Side-chain recognition between a nanobody and a bacterial ABM domain

A methionine lay on a helix of the target, a bacterial ABM domain-containing protein, with its flexible, nonpolar side chain offered to the binder. Alanines and a leucine extended this greasy patch, and charged residues bordered it. The binder was a nanobody of 126 residues.

Target sequence: MNNIGLLARIEAKPEYADDIARMLTEALRLAEEEKGTVTWFAFREDATTFGVFDTFENDEDRTEHLRGRIAAALTDAADTMLASAPDIRPVDLLAVKLP

Starting nanobody: QVQLVESGGGLVQPGGSLRLSCAASGFTPPLFSFYSMGWFRQAPGQGLEAVAAISARGGSTYYADSVKGRFTISRDNSKNTLYLQMNSLRAEDTAVYYCAAAFLSGSVDSDYFSYWGQGTLVTVSS

All structures and binding effects described here were model predictions, and experiments might show something different. Residues are numbered sequentially along each chain, without an antibody numbering scheme.

In the starting complex, the methionine, target M23, met L31 and F34 from the nanobody's first binding loop, CDR1, and F103 from its third, CDR3. From CDR2, R57 reached target D76. Each mutant was made from the best design so far, the incumbent, and compared with it.

The L104K mutation in CDR3 was predicted to leave the nanobody less able to bind the target. The leucine had rested against target L30 while its backbone hydrogen-bonded to target R69. The mutant could not be placed reliably, but a positive charge would plausibly be unwelcome between a leucine and an arginine. L104 was kept.

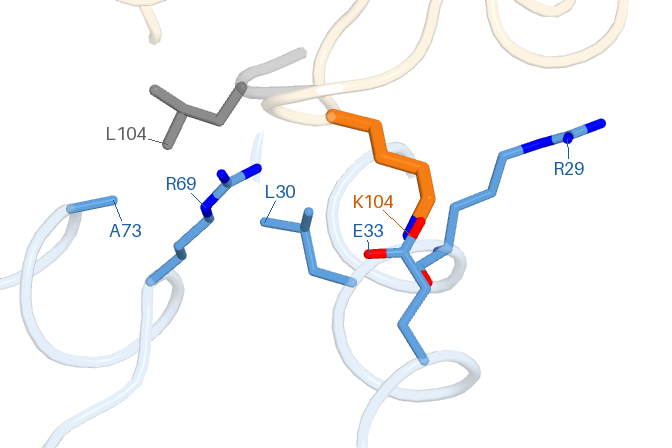
L104K laid onto the earlier design's pose, with the old side chain in gray, the new one in orange, and target R29, L30, E33, R69 and A73 in blue. Dashes in these pictures mark polar contacts in a single prediction; the text follows the consensus of the predictions, so the two can differ.

The computed effect of F103I, relative to the incumbent, was to reduce binding. The phenylalanine had lain across target M23, E26, A27 and L30, along one face of a helix. No dependable pose emerged for isoleucine, which, being shorter and branched near the backbone, probably could not cover the same surface.

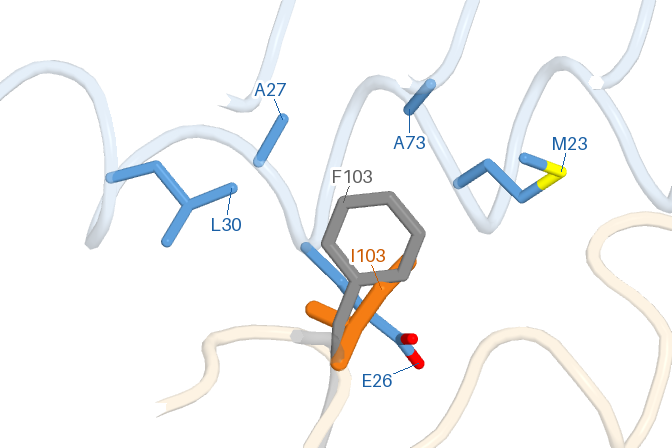
F103I laid onto the earlier design's pose, beside target M23, E26, A27 and L30.

Carrying T28V in CDR1, the binder formed a modelled interaction weaker than the incumbent's. Threonine had touched target Y16 and hydrogen-bonded to target D19. Valine has nearly the same shape but no hydroxyl, so the loss of that polar group was a likely cause, although the mutant's geometry remained uncertain.

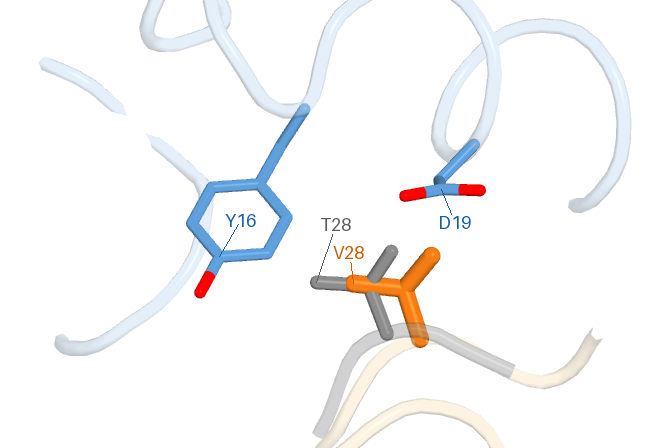
T28V with target Y16 and D19.

Once F103Y was introduced, the predicted interaction weakened. Tyrosine preserved the ring that had covered the target helix from M23 to L30, but added a hydroxyl at its tip. Without a trustworthy pose, it could only be inferred that this largely nonpolar site lacked room or a partner for the extra group.

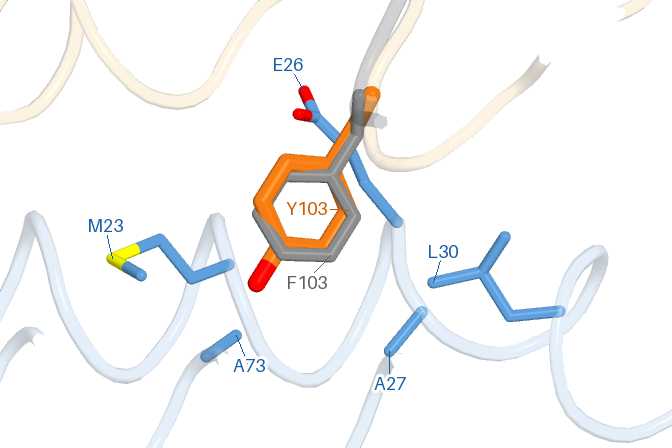
F103Y laid onto the earlier design's pose, near target M23, A27, L30 and A73.

In the Y112V mutant, computed recognition of the target was about equal to the incumbent's. Both the tyrosine and the smaller valine leaned on target R29, suggesting that this CDR3 contact did not require an aromatic ring. The starting design remained the incumbent.

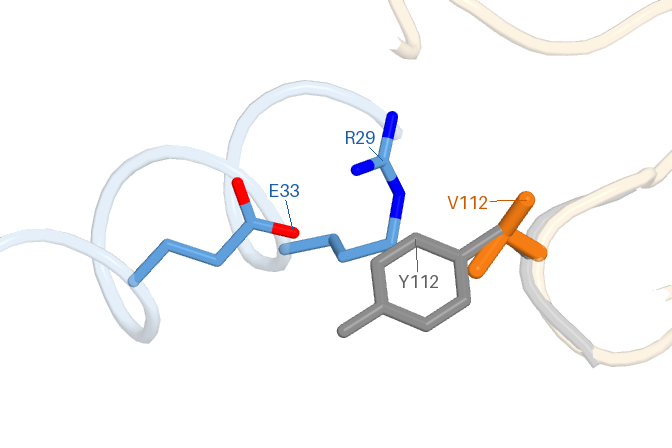
Y112V with target R29 and E33.

The F34L mutant's affinity was estimated to be lower than the incumbent's. The phenylalanine had bridged target M23 and the helical stretch bearing A73, D76 and A77. Leucine is also hydrophobic but may have been too small to span that space. Its placement was unresolved, and F34 stayed.

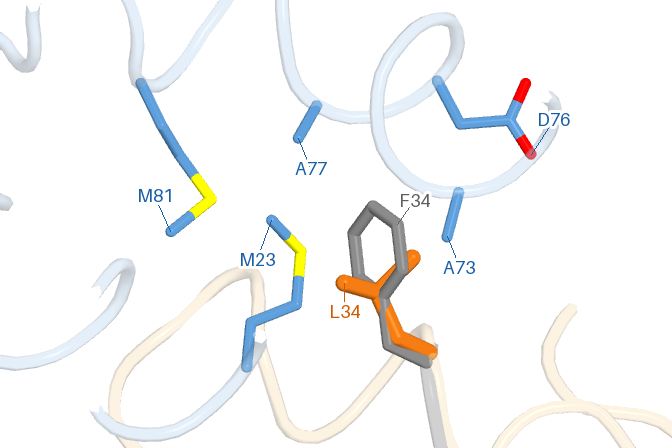
F34L among target M23, A73, D76, A77 and M81.

The S105A mutation in CDR3 was predicted to leave the nanobody better able to bind. Serine and alanine alike only grazed target R69, so the local contacts did not explain the gain. Elsewhere, binder Y112 acquired a hydrogen bond to target E33, perhaps through a small adjustment of the loop. S105A was carried forward.

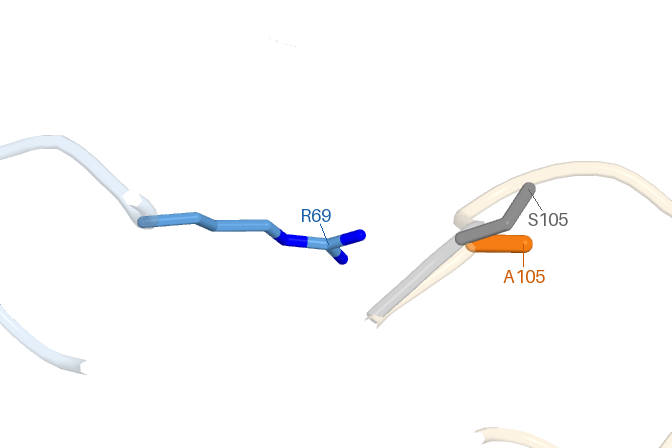
S105A beside target R69.

What D111E did to modelled binding, relative to the new incumbent, was essentially nothing. This CDR3 position hydrogen-bonded to target R29 through its backbone both before and after, and such a bond need not depend on the length of the side chain. The aspartate was retained.

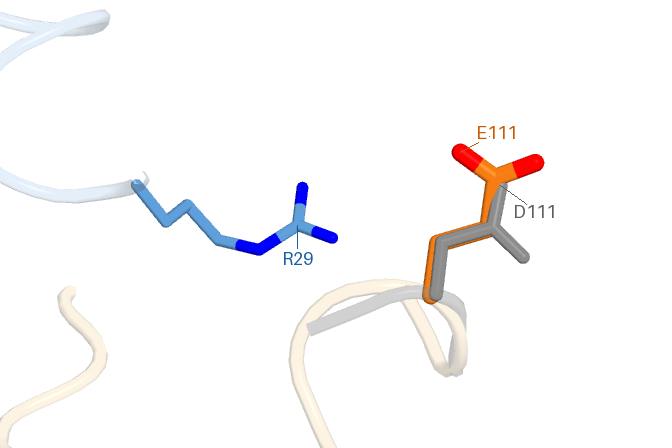
D111E beside target R29.

Carrying F103M, the binder formed a predicted interaction far weaker than the incumbent's. A flexible chain replaced the flat ring that had covered target M23, E26, A27 and L30, and no reliable arrangement was found for the complex. Taken with the isoleucine and tyrosine mutants, this suggested a need for a side chain that was at once broad, rigid and nonpolar.

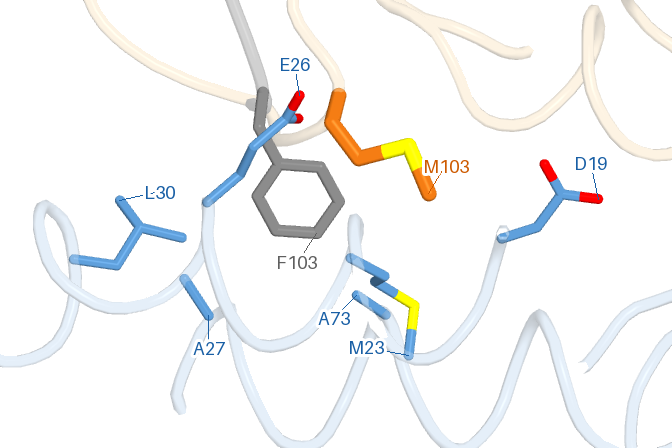
F103M among target M23, E26, A27, L30 and A73.

Once T28S was introduced, the computed interaction strengthened. In the incumbent, threonine still lay against target Y16 but no longer showed its hydrogen bond to target D19, whereas serine made that bond. Nearby, binder P30 came against target Y16, while binder P29 lost its backbone hydrogen bond to the same tyrosine. Target R22 gained packing from binder L31 and a hydrogen bond from binder Y115. Removing the methyl group while keeping the hydroxyl may have let CDR1 settle differently, a reading consistent with the valine result. T28S joined S105A in the incumbent.

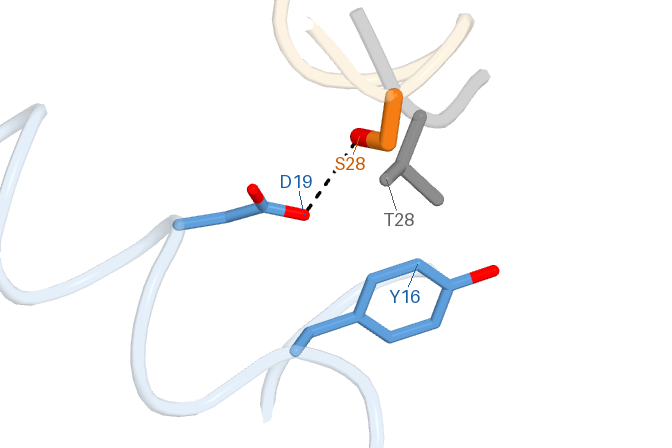
T28S with target Y16 and D19.

In the L31N mutant, predicted recognition was far poorer than in the incumbent. The leucine had nestled among target D19, R22 and M23, where it could meet the methionine and the carbon portions of the charged side chains. The mutant's pose was uncertain, but burying a polar amide there would probably cost favorable interactions with water and return little.

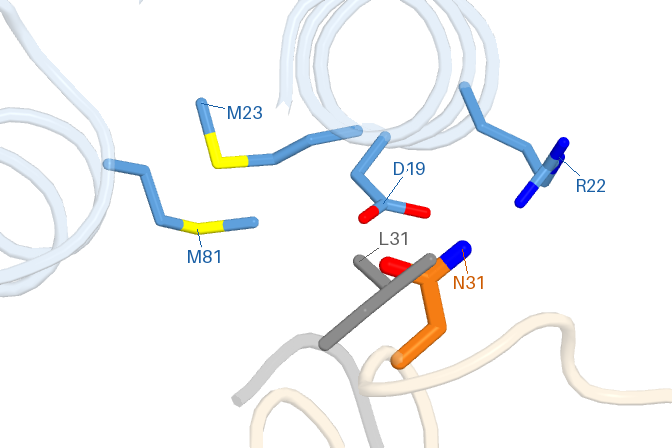
L31N among target D19, R22, M23 and M81.

The L104T mutant's affinity was estimated to be much lower than the incumbent's. Threonine could in principle have kept the backbone hydrogen bond to target R69, though no credible pose showed whether it did. Its short, partly polar side chain, like the charged lysine before it, seemed a poor substitute for leucine against target L30.

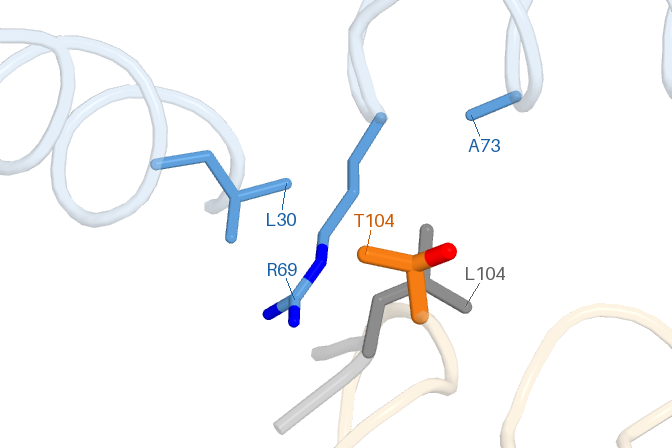
L104T with target L30, R69 and A73.

The F34L mutation, now made alongside S105A and T28S, was again predicted to leave the nanobody less able to bind. This time the contacts could be read. Leucine still reached target M23 and A73 but lost the ring's contacts with D76 and A77, supporting the inference that the position needed size as well as hydrophobicity.

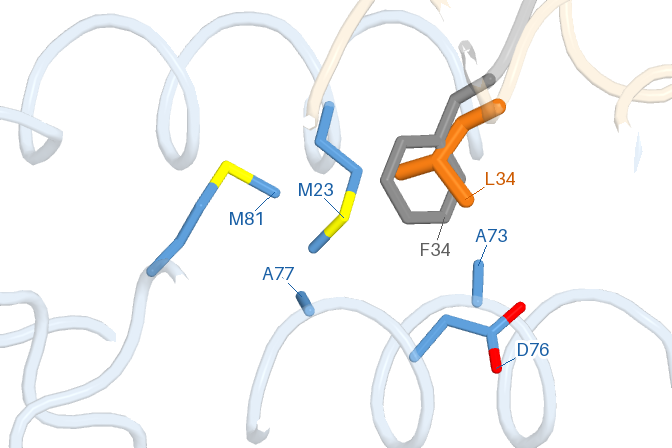
F34L with target M23, A73, D76, A77 and M81.

The computed effect of Y35H in CDR1 was to reduce binding sharply. The tyrosine lay against target E26 and, in the starting design, had also hydrogen-bonded to it. The histidine mutant could not be positioned with confidence, but its smaller ring may have fallen short of the glutamate.

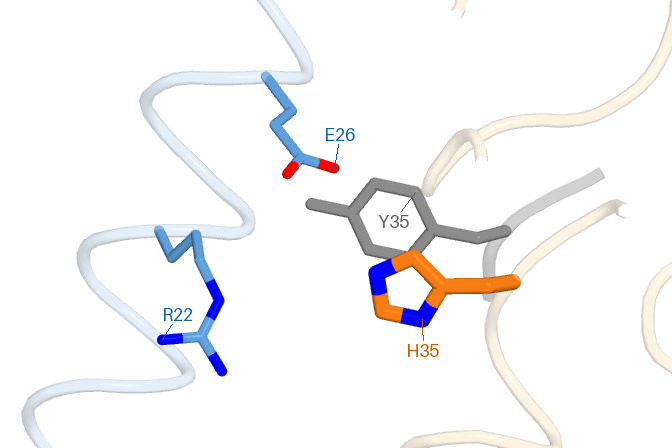
Y35H beside target R22 and E26.

Carrying Y115K in CDR3, the binder formed a modelled interaction much weaker than the incumbent's. Tyrosine had hydrogen-bonded to both target R22 and E26 and packed against the latter. Lysine lost these contacts and brought its positive charge close to R22. A hydroxyl can both donate and accept hydrogen bonds, which suits such an oppositely charged pair, whereas the lysine was probably repelled by the arginine.

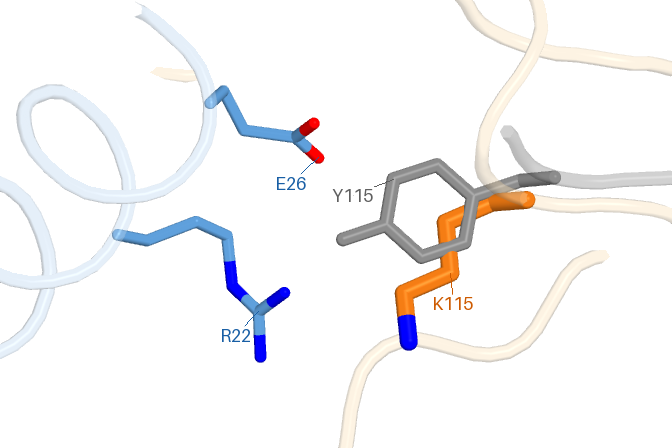
Y115K beside target R22 and E26.

Once Y35K was introduced, the predicted interaction weakened greatly. A lysine might have been expected to pair with target E26, on which the tyrosine had rested, yet no convincing pose emerged. With histidine also disfavored, the size and shape of tyrosine appeared to matter more than a complementary charge. The incumbent kept both Y35 and Y115.

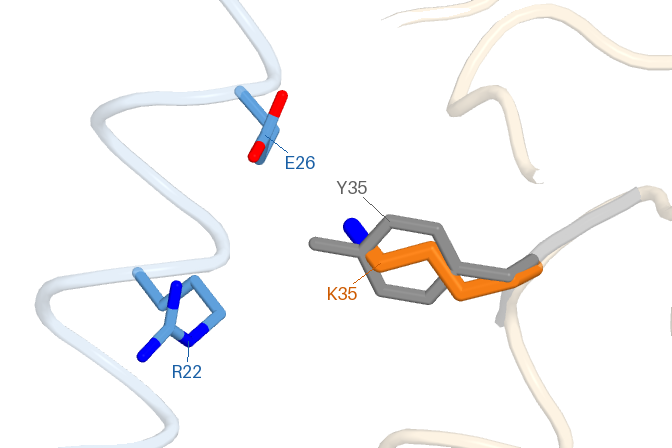
Y35K laid onto the earlier design's pose, with target R22 and E26.

In the R57N mutant, computed recognition was poorer than in the incumbent. The CDR2 arginine had formed a salt bridge with target D76, and the shorter, neutral asparagine found no lasting contact. Target R22 gained a hydrogen bond from the backbone of binder G26 but lost its packing with binder L31. That exchange apparently did not make up for the missing ion pair.

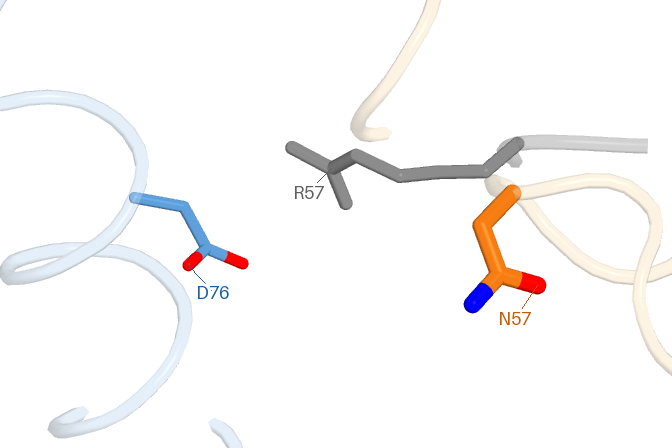
R57N beside target D76.

The G106D mutant's affinity was estimated to be higher than the incumbent's. Glycine at this CDR3 position had scarcely reached target R69, while aspartate formed a salt bridge with it. The gain most likely came from giving the arginine an oppositely charged partner without sacrificing an existing side chain. G106D was carried forward with T28S and S105A.

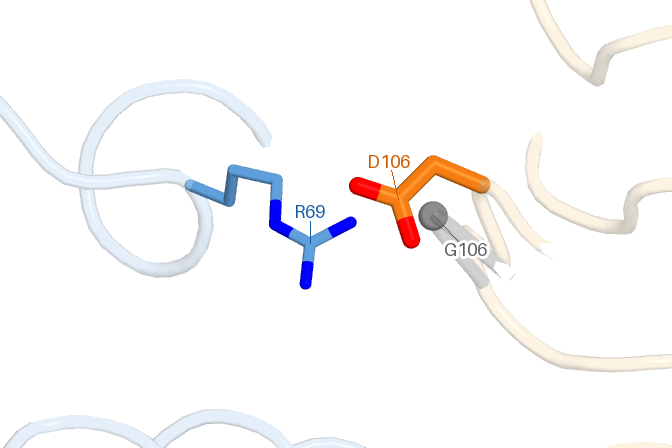
G106D beside target R69.

The L104F mutation was predicted to leave the nanobody less able to bind. The ring settled against target R69, A72 and A73, giving up the leucine's contact with target L30 and the backbone hydrogen bond to R69. Binder D106 gained packing against R69, but binder S28 lost a contact it had by then made with target Y16. As with lysine and threonine, the replacement seemed unable to reproduce leucine's fit, and it was not adopted.

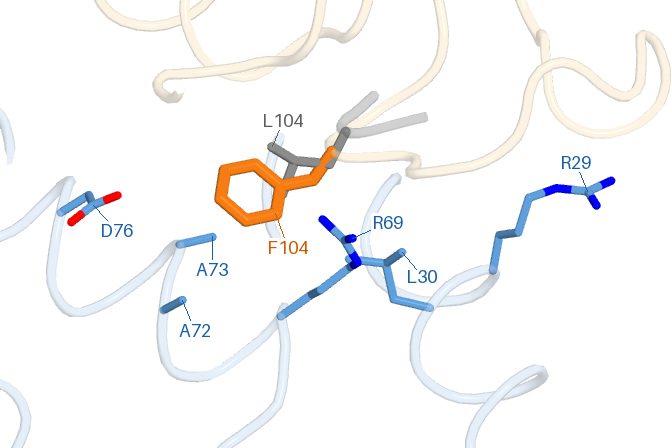
L104F among target L30, R69, A72 and A73.

The best design of the series was therefore T28S+S105A+G106D. Its predicted binding ranked far above that of the starting nanobody, and its interface was modelled with moderate confidence.

Final nanobody: QVQLVESGGGLVQPGGSLRLSCAASGFSPPLFSFYSMGWFRQAPGQGLEAVAAISARGGSTYYADSVKGRFTISRDNSKNTLYLQMNSLRAEDTAVYYCAAAFLADSVDSDYFSYWGQGTLVTVSS

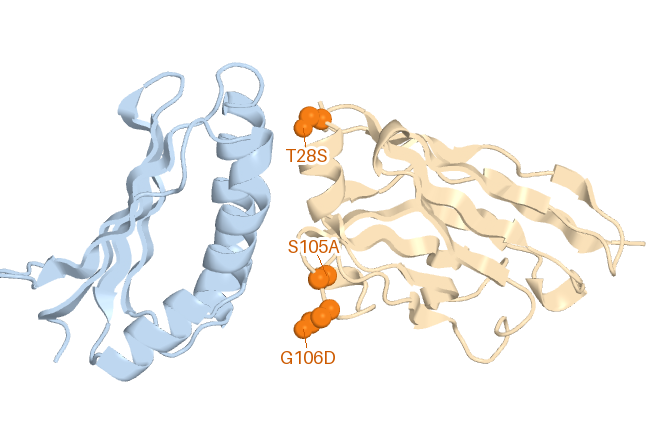
The whole final complex, with the target in pale blue, the binder in pale orange, and the side chains that differ from the start as orange spheres.

At the center of this site, the predictions favored closely fitted hydrophobic side chains on the binder. F103 lay along the target helix from M23 to L30, F34 spanned from target M23 to A73 and A77, L31 sat beside target M23, and L104 rested on target L30. Tyrosines were preferred at binder positions 35 and 115, where both hydrogen-bonded to target E26 in the final model and Y115 also engaged target R22.

Around that center, the predictions favored polar groups matched to the target's charges: a small hydroxyl side chain at binder position 28 for D19, an aspartate at 106 for R69, and an arginine at 57 for D76, although the last pair showed only packing in the final model. Alanine was preferred to serine at binder position 105 for reasons the contacts left unclear, and positions 111 and 112 tolerated the substitutions tried.

The changes to avoid, by these predictions, were replacing the central aromatic rings with smaller or more flexible groups, adding polarity at binder positions 31, 103 or 104, enlarging L104 to a ring, and trading either of the tyrosines at target E26 for lysine. Added charge was favored where it met a partner at the border and displaced no well-fitted side chain.